Substitutions in a minibinder against an Unpaired-like protein

The target was an Unpaired-like protein from Apocrita.

Target sequence: MLIKKHYDWLPSSIPKELGETLNQEYLQTLDLDEELVKTYEFMQLYAMGLEQMVWDQEILGIKFATDFKECEFKLRSVLCEIQNAIMERGIMPRPNVNRDRMPPEYRADDLRRDTTCRITRDWVIFRDYMNGLEYVKEVFAYLRSRYIQSNQI

Starting binder sequence: MMSIEAQVAKKFGKKPQIIDTEQLQLLIAQLKEYLKTHSDDDDDEKEEIKALIKKLEKIKEENEKELSR

Predicted complex (target, then binder):
Amino acid sequence: MLIKKHYDWLPSSIPKELGETLNQEYLQTLDLDEELVKTYEFMQLYAMGLEQMVWDQEILGIKFATDFKECEFKLRSVLCEIQNAIMERGIMPRPNVNRDRMPPEYRADDLRRDTTCRITRDWVIFRDYMNGLEYVKEVFAYLRSRYIQSNQI
Amino acid sequence: MMSIEAQVAKKFGKKPQIIDTEQLQLLIAQLKEYLKTHSDDDDDEKEEIKALIKKLEKIKEENEKELSR
Repeated sequence: MLIKKHYDWLPSSIPKELGETLNQEYLQTLDLDEELVKTYEFMQLYAMGLEQMVWDQEILGIKFATDFKECEFKLRSVLCEIQNAIMERGIMPRPNVNRDRMPPEYRADDLRRDTTCRITRDWVIFRDYMNGLEYVKEVFAYLRSRYIQSNQI
Repeated sequence: MMSIEAQVAKKFGKKPQIIDTEQLQLLIAQLKEYLKTHSDDDDDEKEEIKALIKKLEKIKEENEKELSR
């Protein structure tokens, strides 16, 4: 089932499905520094995934290469902003994500050329990436609102 | 420090932006391309993918209504 498909090498710490809002009680437990570190890590996983998707589209000469590249660029811009915040707050990030997180069979030419397997992988990556964007927007909107309320007293 | 916290929240949560409809369209286009290339595949898998496309198109339609306000 594609909606519930997951890979061990692309773990999700987002407690919702794509298109859903976060539970309000969950939001109330959040800490800014913890969320910066967490979102920096999992957004790097999605950037790794998008990079592979772009590479495969370019190798195969198919139509989504430019569109995925634009998505990857936007995501890396988000990563830069999170990284800057982490550095300015002097907190310890988790180790950087690298390509070794994706098993070699998911980066291989035989998977790339198997249209079913490639599109399934790309769906899971893109779904989780979009859910991650929703998460970041909702979490930091909540944290901004909490900051403003604290300063109005 | 309060400046940094406000700066991050301002960048990512200043105003709710609806999910980029171009990215939703891209995701939908990928699934439709899958269906074209696997017309002979298992009917149960095809029906699951069609249902997923319908769900995503509903999300896209809802996002477009909010943008056109």

All structures and effects described here are model predictions, untested by experiment.

The first variant had lysine in place of both Glu5, in a binder loop, and Glu33, in helix 2. The starting design, serving as the current lead, could not be placed reliably on the target, so neither residue had known partners. Introducing these charge reversals decreased predicted affinity. The variant's placement was also uncertain, leaving the loss unexplained.

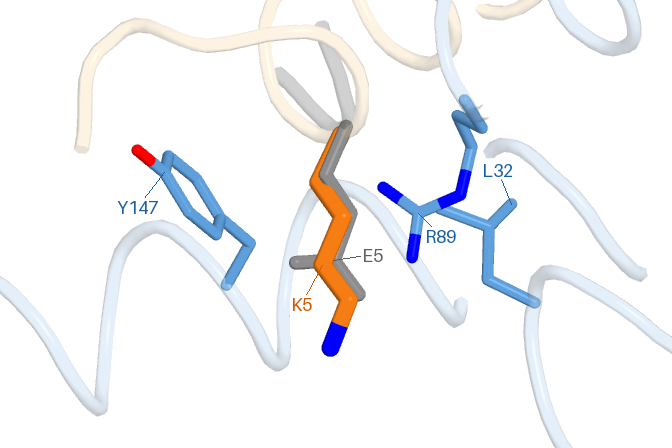
Lysine (orange) in place of binder Glu5 (gray), with target Leu32, Arg89 and Tyr147 (blue). Throughout, dashed lines are the polar contacts of just the one model drawn; the discussion ignores those that don't recur across predictions.

Next came lysine in place of Leu24 in helix 2, with valine in place of Glu48 and tryptophan in place of Leu56 in helix 3. With these substitutions, the binder was predicted to hold the target less firmly. No dependable contacts emerged.

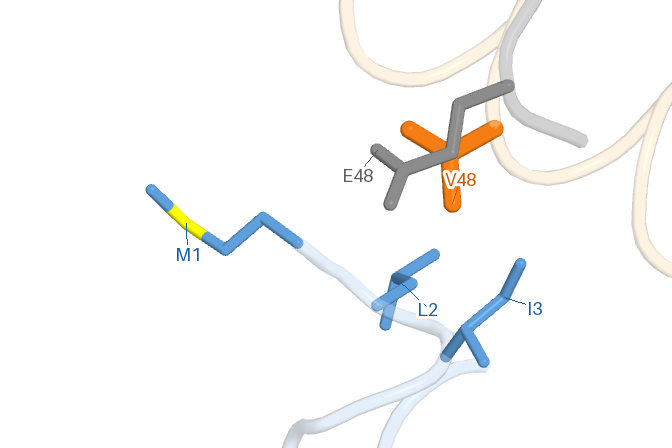
Valine in place of binder Glu48, with target Met1, Leu2 and Ile3.

Another variant had leucine in place of Lys11 in helix 1 and tyrosine in place of loop residue Ile18. Computed affinity held roughly steady, and the binding mode remained unresolved.

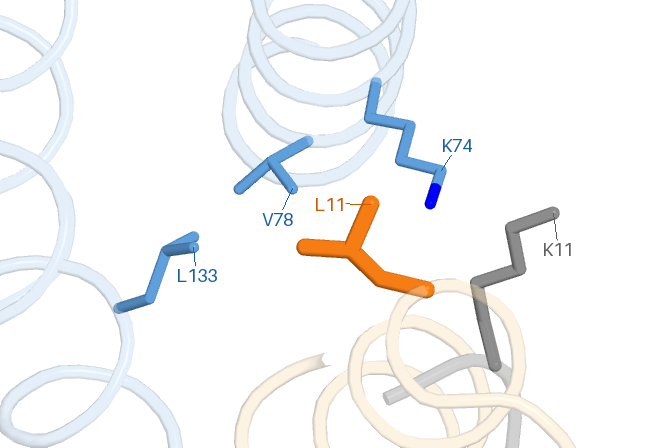
Leucine in place of binder Lys11, old binder superposed, with target Lys74, Val78 and Leu133.

The N-terminal loop received tryptophan in place of Ser3 and proline in place of Glu5. Introducing this bulk and rigidity left predicted affinity about unchanged, with no settled orientation.

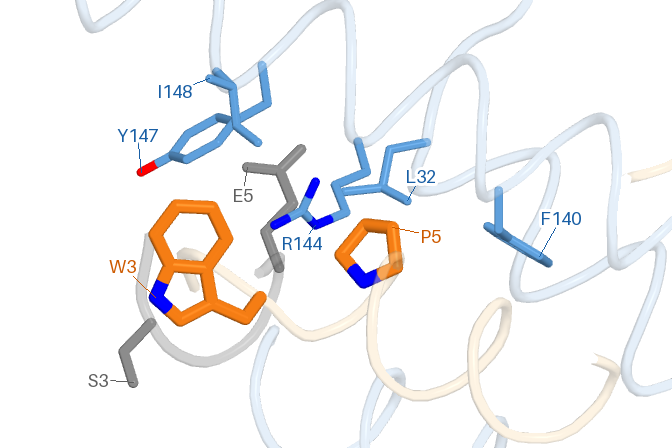
Tryptophan and proline in place of binder Ser3 and Glu5, old binder superposed, with target Leu32, Phe140, Arg144 and Tyr147.

Serine was put in place of loop residues Ala6 and Ala9, and alanine in place of Thr37 in helix 2. With these changes, the modelled binder held the target about as firmly, its position still uncertain.

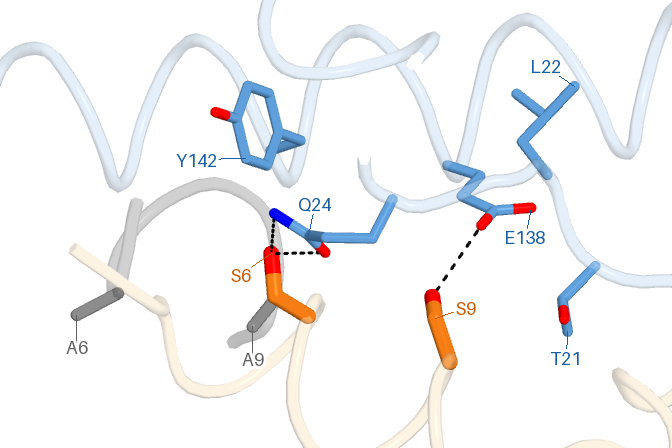
Serine in place of binder Ala6 and Ala9, old binder superposed, with target Thr21, Leu22, Glu138 and Tyr142.

Glutamine in place of Gly13 in helix 1 was paired with isoleucine in place of Leu26 in helix 2. Expected affinity stayed much the same, and no contacts could be assigned.

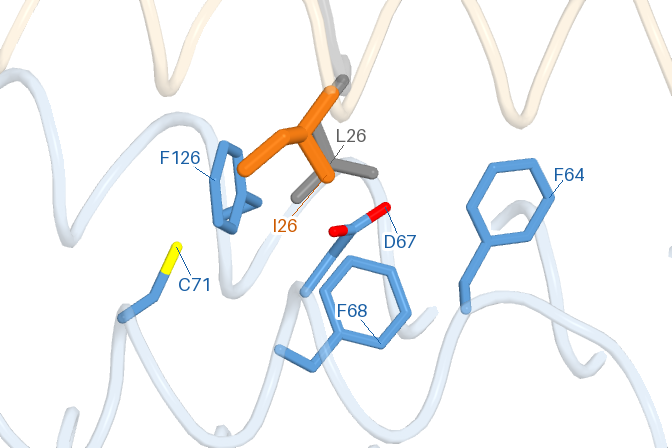
Isoleucine in place of binder Leu26, with target Phe64, Asp67, Phe68 and Phe126.

A further variant had threonine in place of loop residue Ala9 and arginine in place of Gln23 in helix 2. Introducing them made little difference to predicted affinity and yielded no trustworthy complex.

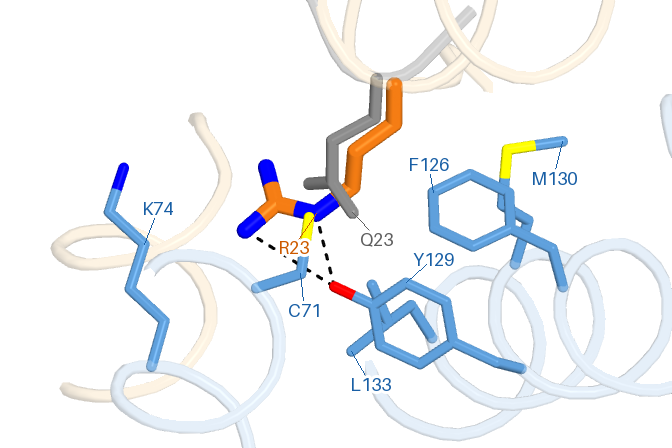
Arginine in place of binder Gln23, with target Cys71, Lys74, Phe126 and Met130.

Helix 2 received methionine in place of Leu27 and arginine in place of Gln30. With this pair, the binder was predicted to hold the target less firmly, for reasons the uncertain structure could not reveal.

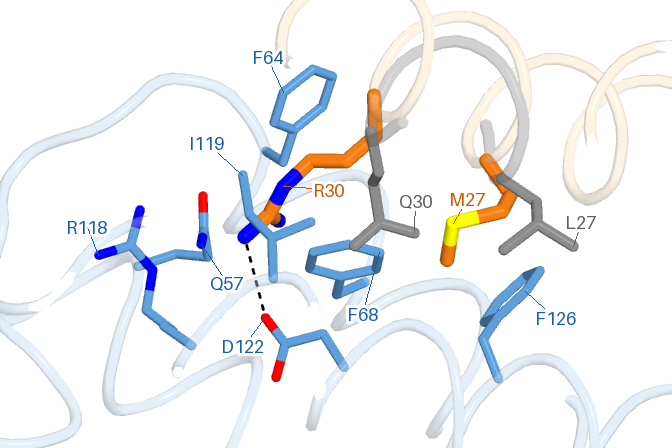
Methionine and arginine in place of binder Leu27 and Gln30, with target Phe64, Phe68, Asp122 and Phe126.

The next variant combined tyrosine in place of Phe12 in helix 1, glutamine in place of loop residue Asp41 and alanine in place of Glu48 in helix 3. As a result, computed affinity decreased, again without an interpretable interface.

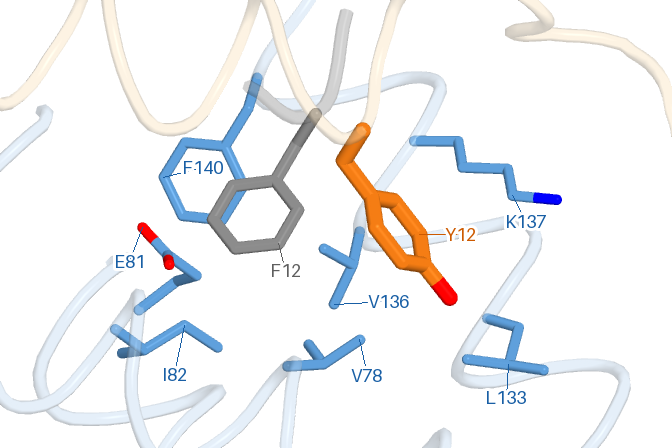
Tyrosine in place of binder Phe12, with target Val78, Glu81, Ile82 and Phe140.

Tryptophan in place of Phe12 was combined with arginine in place of Ile18. Introducing these larger side chains left predicted affinity essentially unchanged and the placement undetermined.

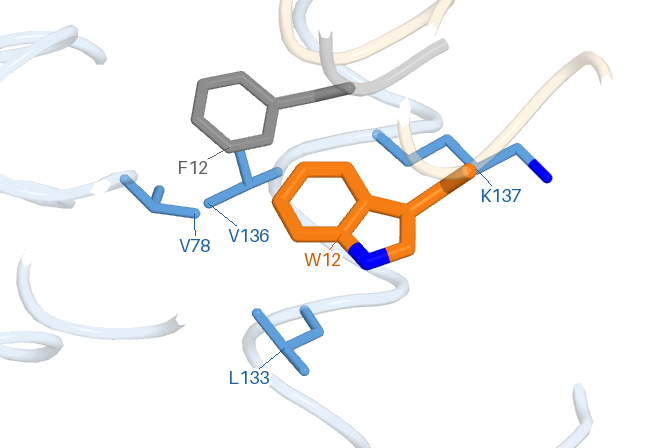
Tryptophan in place of binder Phe12, old binder superposed, with target Val78, Leu133, Val136 and Lys137.

Valine in place of loop residue Ile4 was joined by leucine in place of Lys11 and glutamate in place of Leu26. With all three, the modelled binder held the target less firmly. No reliable contacts were available to explain this.

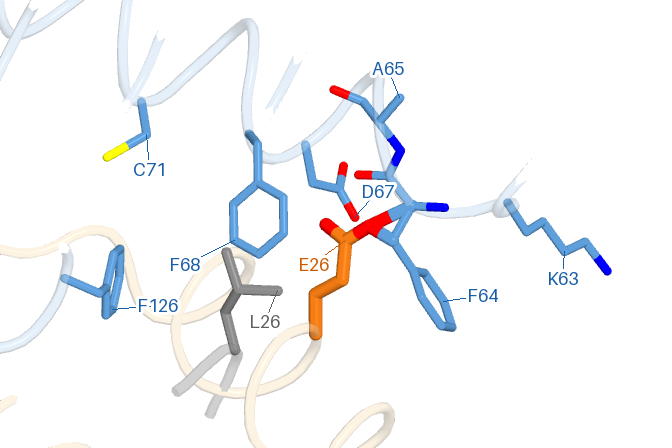
Glutamate in place of binder Leu26, with target Phe64, Asp67, Phe68 and Phe126.

Another variant had proline in place of Gln7 and methionine in place of Val8, both in the N-terminal loop, and tyrosine in place of Leu24. As a result, predicted affinity increased greatly, and this variant became the current lead. The binder now adopted a defined position. Its Pro7 grazed target Glu88, Met8 lay against Leu36 and Ala85, and Tyr24 rested on Met130 while hydrogen bonding to Glu134. Tyrosine probably suited this mixed surface by offering both a ring and a hydroxyl, although no substitution could be credited alone.

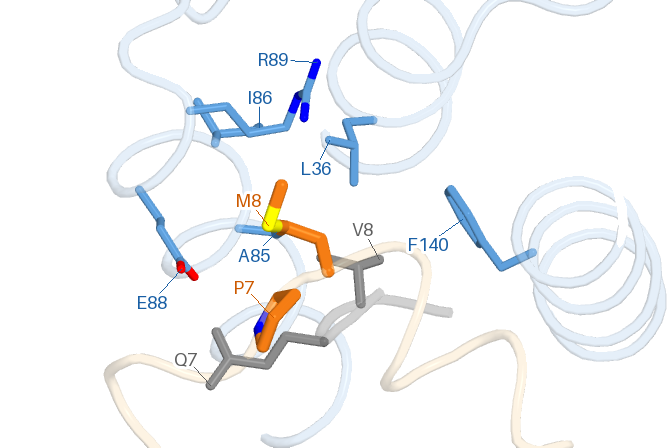
Proline and methionine in place of binder Gln7 and Val8, with target Leu36, Ala85, Glu88 and Arg89.

On this background came lysine in place of Glu5, leucine in place of Ala6 and phenylalanine in place of Leu31. The two loop residues had lacked persistent contacts, while Leu31, in helix 2, had touched target Trp123. Introducing these substitutions decreased predicted affinity. Lys5 brushed target Ala85 and Glu88, Leu6 reached Leu32, Leu143 and Arg144, and Phe31 added Ile119. However, the binder shifted, losing contacts that included the hydrogen bond from its Gln30 to the target Trp123 backbone. These losses may have outweighed the gains.

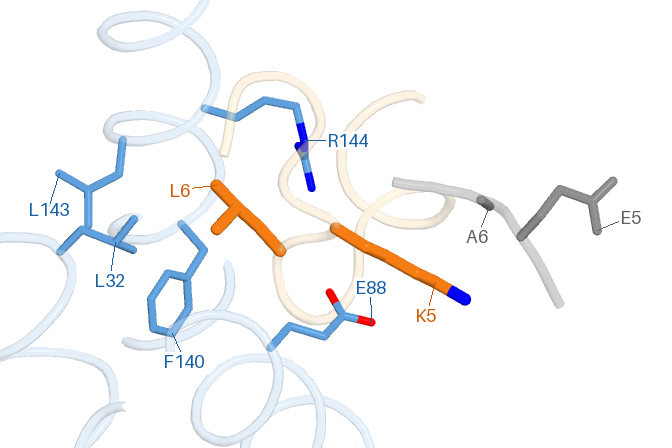
Lysine and leucine in place of binder Glu5 and Ala6, old binder superposed, with target Leu32, Glu88, Leu143 and Arg144.

The current lead then received tryptophan in place of Phe12 and glutamate in place of Gln30. Phe12 had sat among target Val78, Glu81, Ile82, Val136 and Phe140, and Gln30 had touched Phe68 besides bonding to the Trp123 backbone. With this pair, the binder was predicted to hold the target far less firmly. Trp12 lost target Ile82. Glu30 traded Phe68 for Phe64, lost the hydrogen bond and lay near Asp122. Glutamate cannot donate that bond as glutamine does and would repel the aspartate, a plausible cause, though the tryptophan may have contributed.

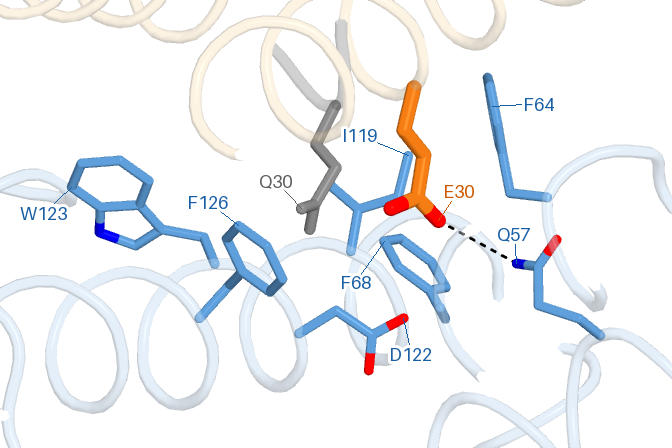
Glutamate in place of binder Gln30, with target Phe64, Phe68, Asp122 and Trp123.

Isoleucine in place of Leu26 was next paired with phenylalanine in place of Leu52, in helix 3. Leu26 had touched target Phe64, Asp67, Phe68 and Phe126, and Leu52 had touched Ile3 and Trp123. As a result of the pair, computed affinity increased, making this the current lead. Ile26 kept all its predecessor's partners except target Phe64, and Phe52 exchanged Trp123 for Arg127. Binder Gln30 gained Phe64 and Phe126, and Met8 gained Leu32. The benefit may have come from a better fit of neighboring residues, since the substituted positions' own contacts did not clearly explain it.

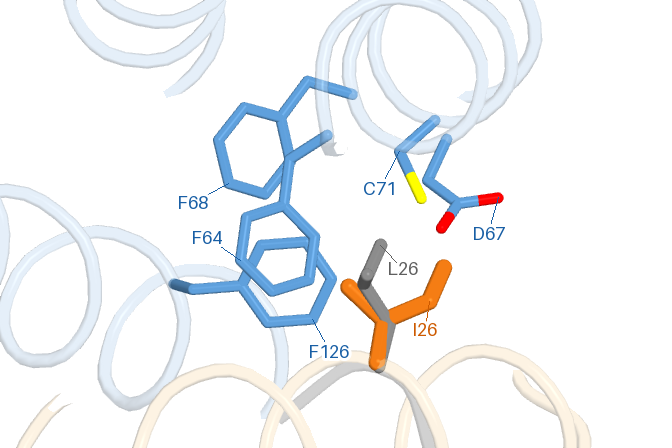
Isoleucine in place of binder Leu26, with target Phe64, Asp67, Phe68, Cys71 and Phe126.

To that design were added leucine in place of Gly13 and glycine in place of Gln23. Gly13 had only skimmed target Phe140 and Ala141, while Gln23 had rested on Phe126 and Met130. Introducing both increased predicted affinity, and the variant became the current lead. Leu13 met target Leu32 and Tyr147, and its backbone hydrogen bonded to Arg144, whereas Gly23 kept only slight contact with Phe126 and Met130. The binder shifted, bringing its Ala9 onto target Ala85 and Arg89 and its Phe12 onto Leu36, as Met8 gave up Leu32, Leu36 and Ala85. Leucine probably covered a nonpolar patch, and glycine may have allowed the repositioning, but their effects were not separated.

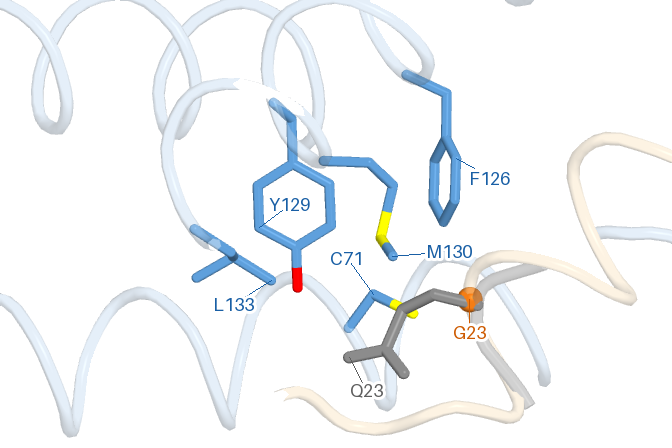
Glycine in place of binder Gln23, with target Cys71, Phe126, Tyr129, Met130 and Leu133.

The next variant had isoleucine in place of loop residue Asp20, arginine in place of Ala29 in helix 2 and methionine in place of Ile49 in helix 3. Asp20 had formed a salt bridge with target Lys74, Ala29 had touched Phe64, and Ile49 had touched Ile3. With these substitutions, the modelled binder held the target less firmly. Ile20 lay against target Leu133, Glu134 and Lys137, Arg29 added a salt bridge to Asp67, and Met49 added Leu2. The Lys74 bridge was gone, however, and a shift undid the contacts that binder Ala9 and Phe12 had just gained, which may explain the decline.

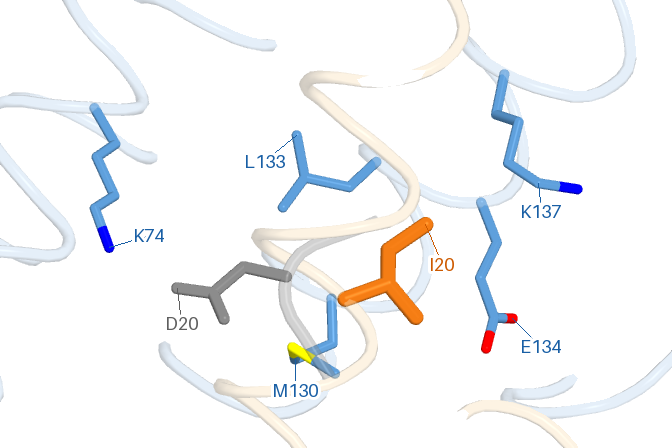
Isoleucine in place of binder Asp20, with target Lys74, Leu133, Glu134 and Lys137.

The current lead also received phenylalanine in place of Gly23 and isoleucine in place of both Gln30 and Glu48. Gly23 had grazed target Phe126 and Met130, Gln30 had touched Phe64 and Phe68 while now bonding to the Asp122 backbone, and Glu48 had touched Ile3. As a result of these substitutions, expected affinity decreased. Phe23 spread across target Cys71, Lys74, Tyr129, Met130 and Leu133, Ile30 added Trp123 and Phe126 but lost the hydrogen bond, and Ile48 stayed on Ile3. The binder shifted, pulling its Ala9 and Phe12 off target Ala85. The extra nonpolar contact apparently did not compensate.

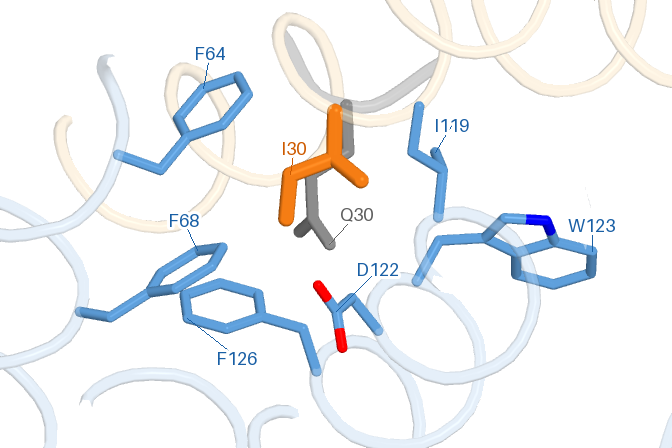
Isoleucine in place of binder Gln30, with target Phe64, Phe68, Asp122, Trp123 and Phe126.

The best design overall carried Pro7, Met8, Leu13, Gly23, Tyr24, Ile26 and Phe52. Its interface was modelled with confidence, and its predicted binding far exceeded that of the starting design.

Final binder sequence: MMSIEAPMAKKFLKKPQIIDTEGYQILIAQLKEYLKTHSDDDDDEKEEIKAFIKKLEKIKEENEKELSR

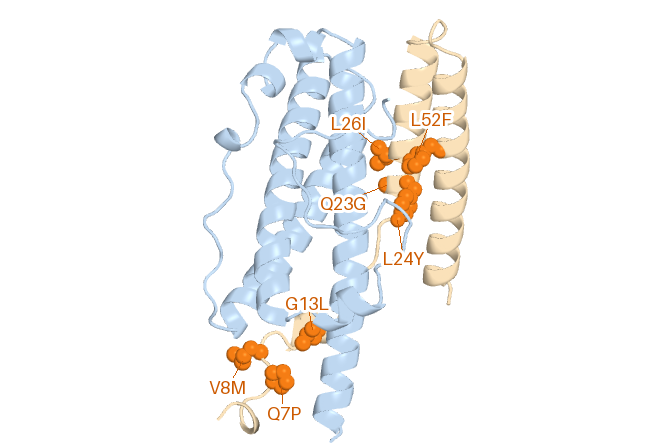
The final complex, with the target pale blue, the binder pale orange and substituted side chains as orange spheres.

The predictions favored nonpolar side chains along an extended interface. These were binder Phe12 against target Leu36, Ile82 and Phe140, Leu13 against Leu32 and Tyr147, and Ile26, Leu27 and Leu31 along the aromatic surface of Phe68, Trp123 and Phe126. Binder Ile49 and Phe52 covered target Ile3. The favored polar groups had specific partners: binder Tyr24 with target Glu134, Gln30 with the backbone near Asp122, and Lys15, Asp20, Glu33 and Glu66 in salt bridges with Glu81, Lys74, Lys63 and Lys137, respectively.

The predictions also favored keeping glutamine at binder position 30, since variants with arginine, glutamate or isoleucine there all fared worse. They argued against negative charge near target Asp122, removal of binder Asp20, a large ring at position 23, and added bulk that displaced existing contacts. Because substitutions were always made in groups, these single-position preferences remained inferences.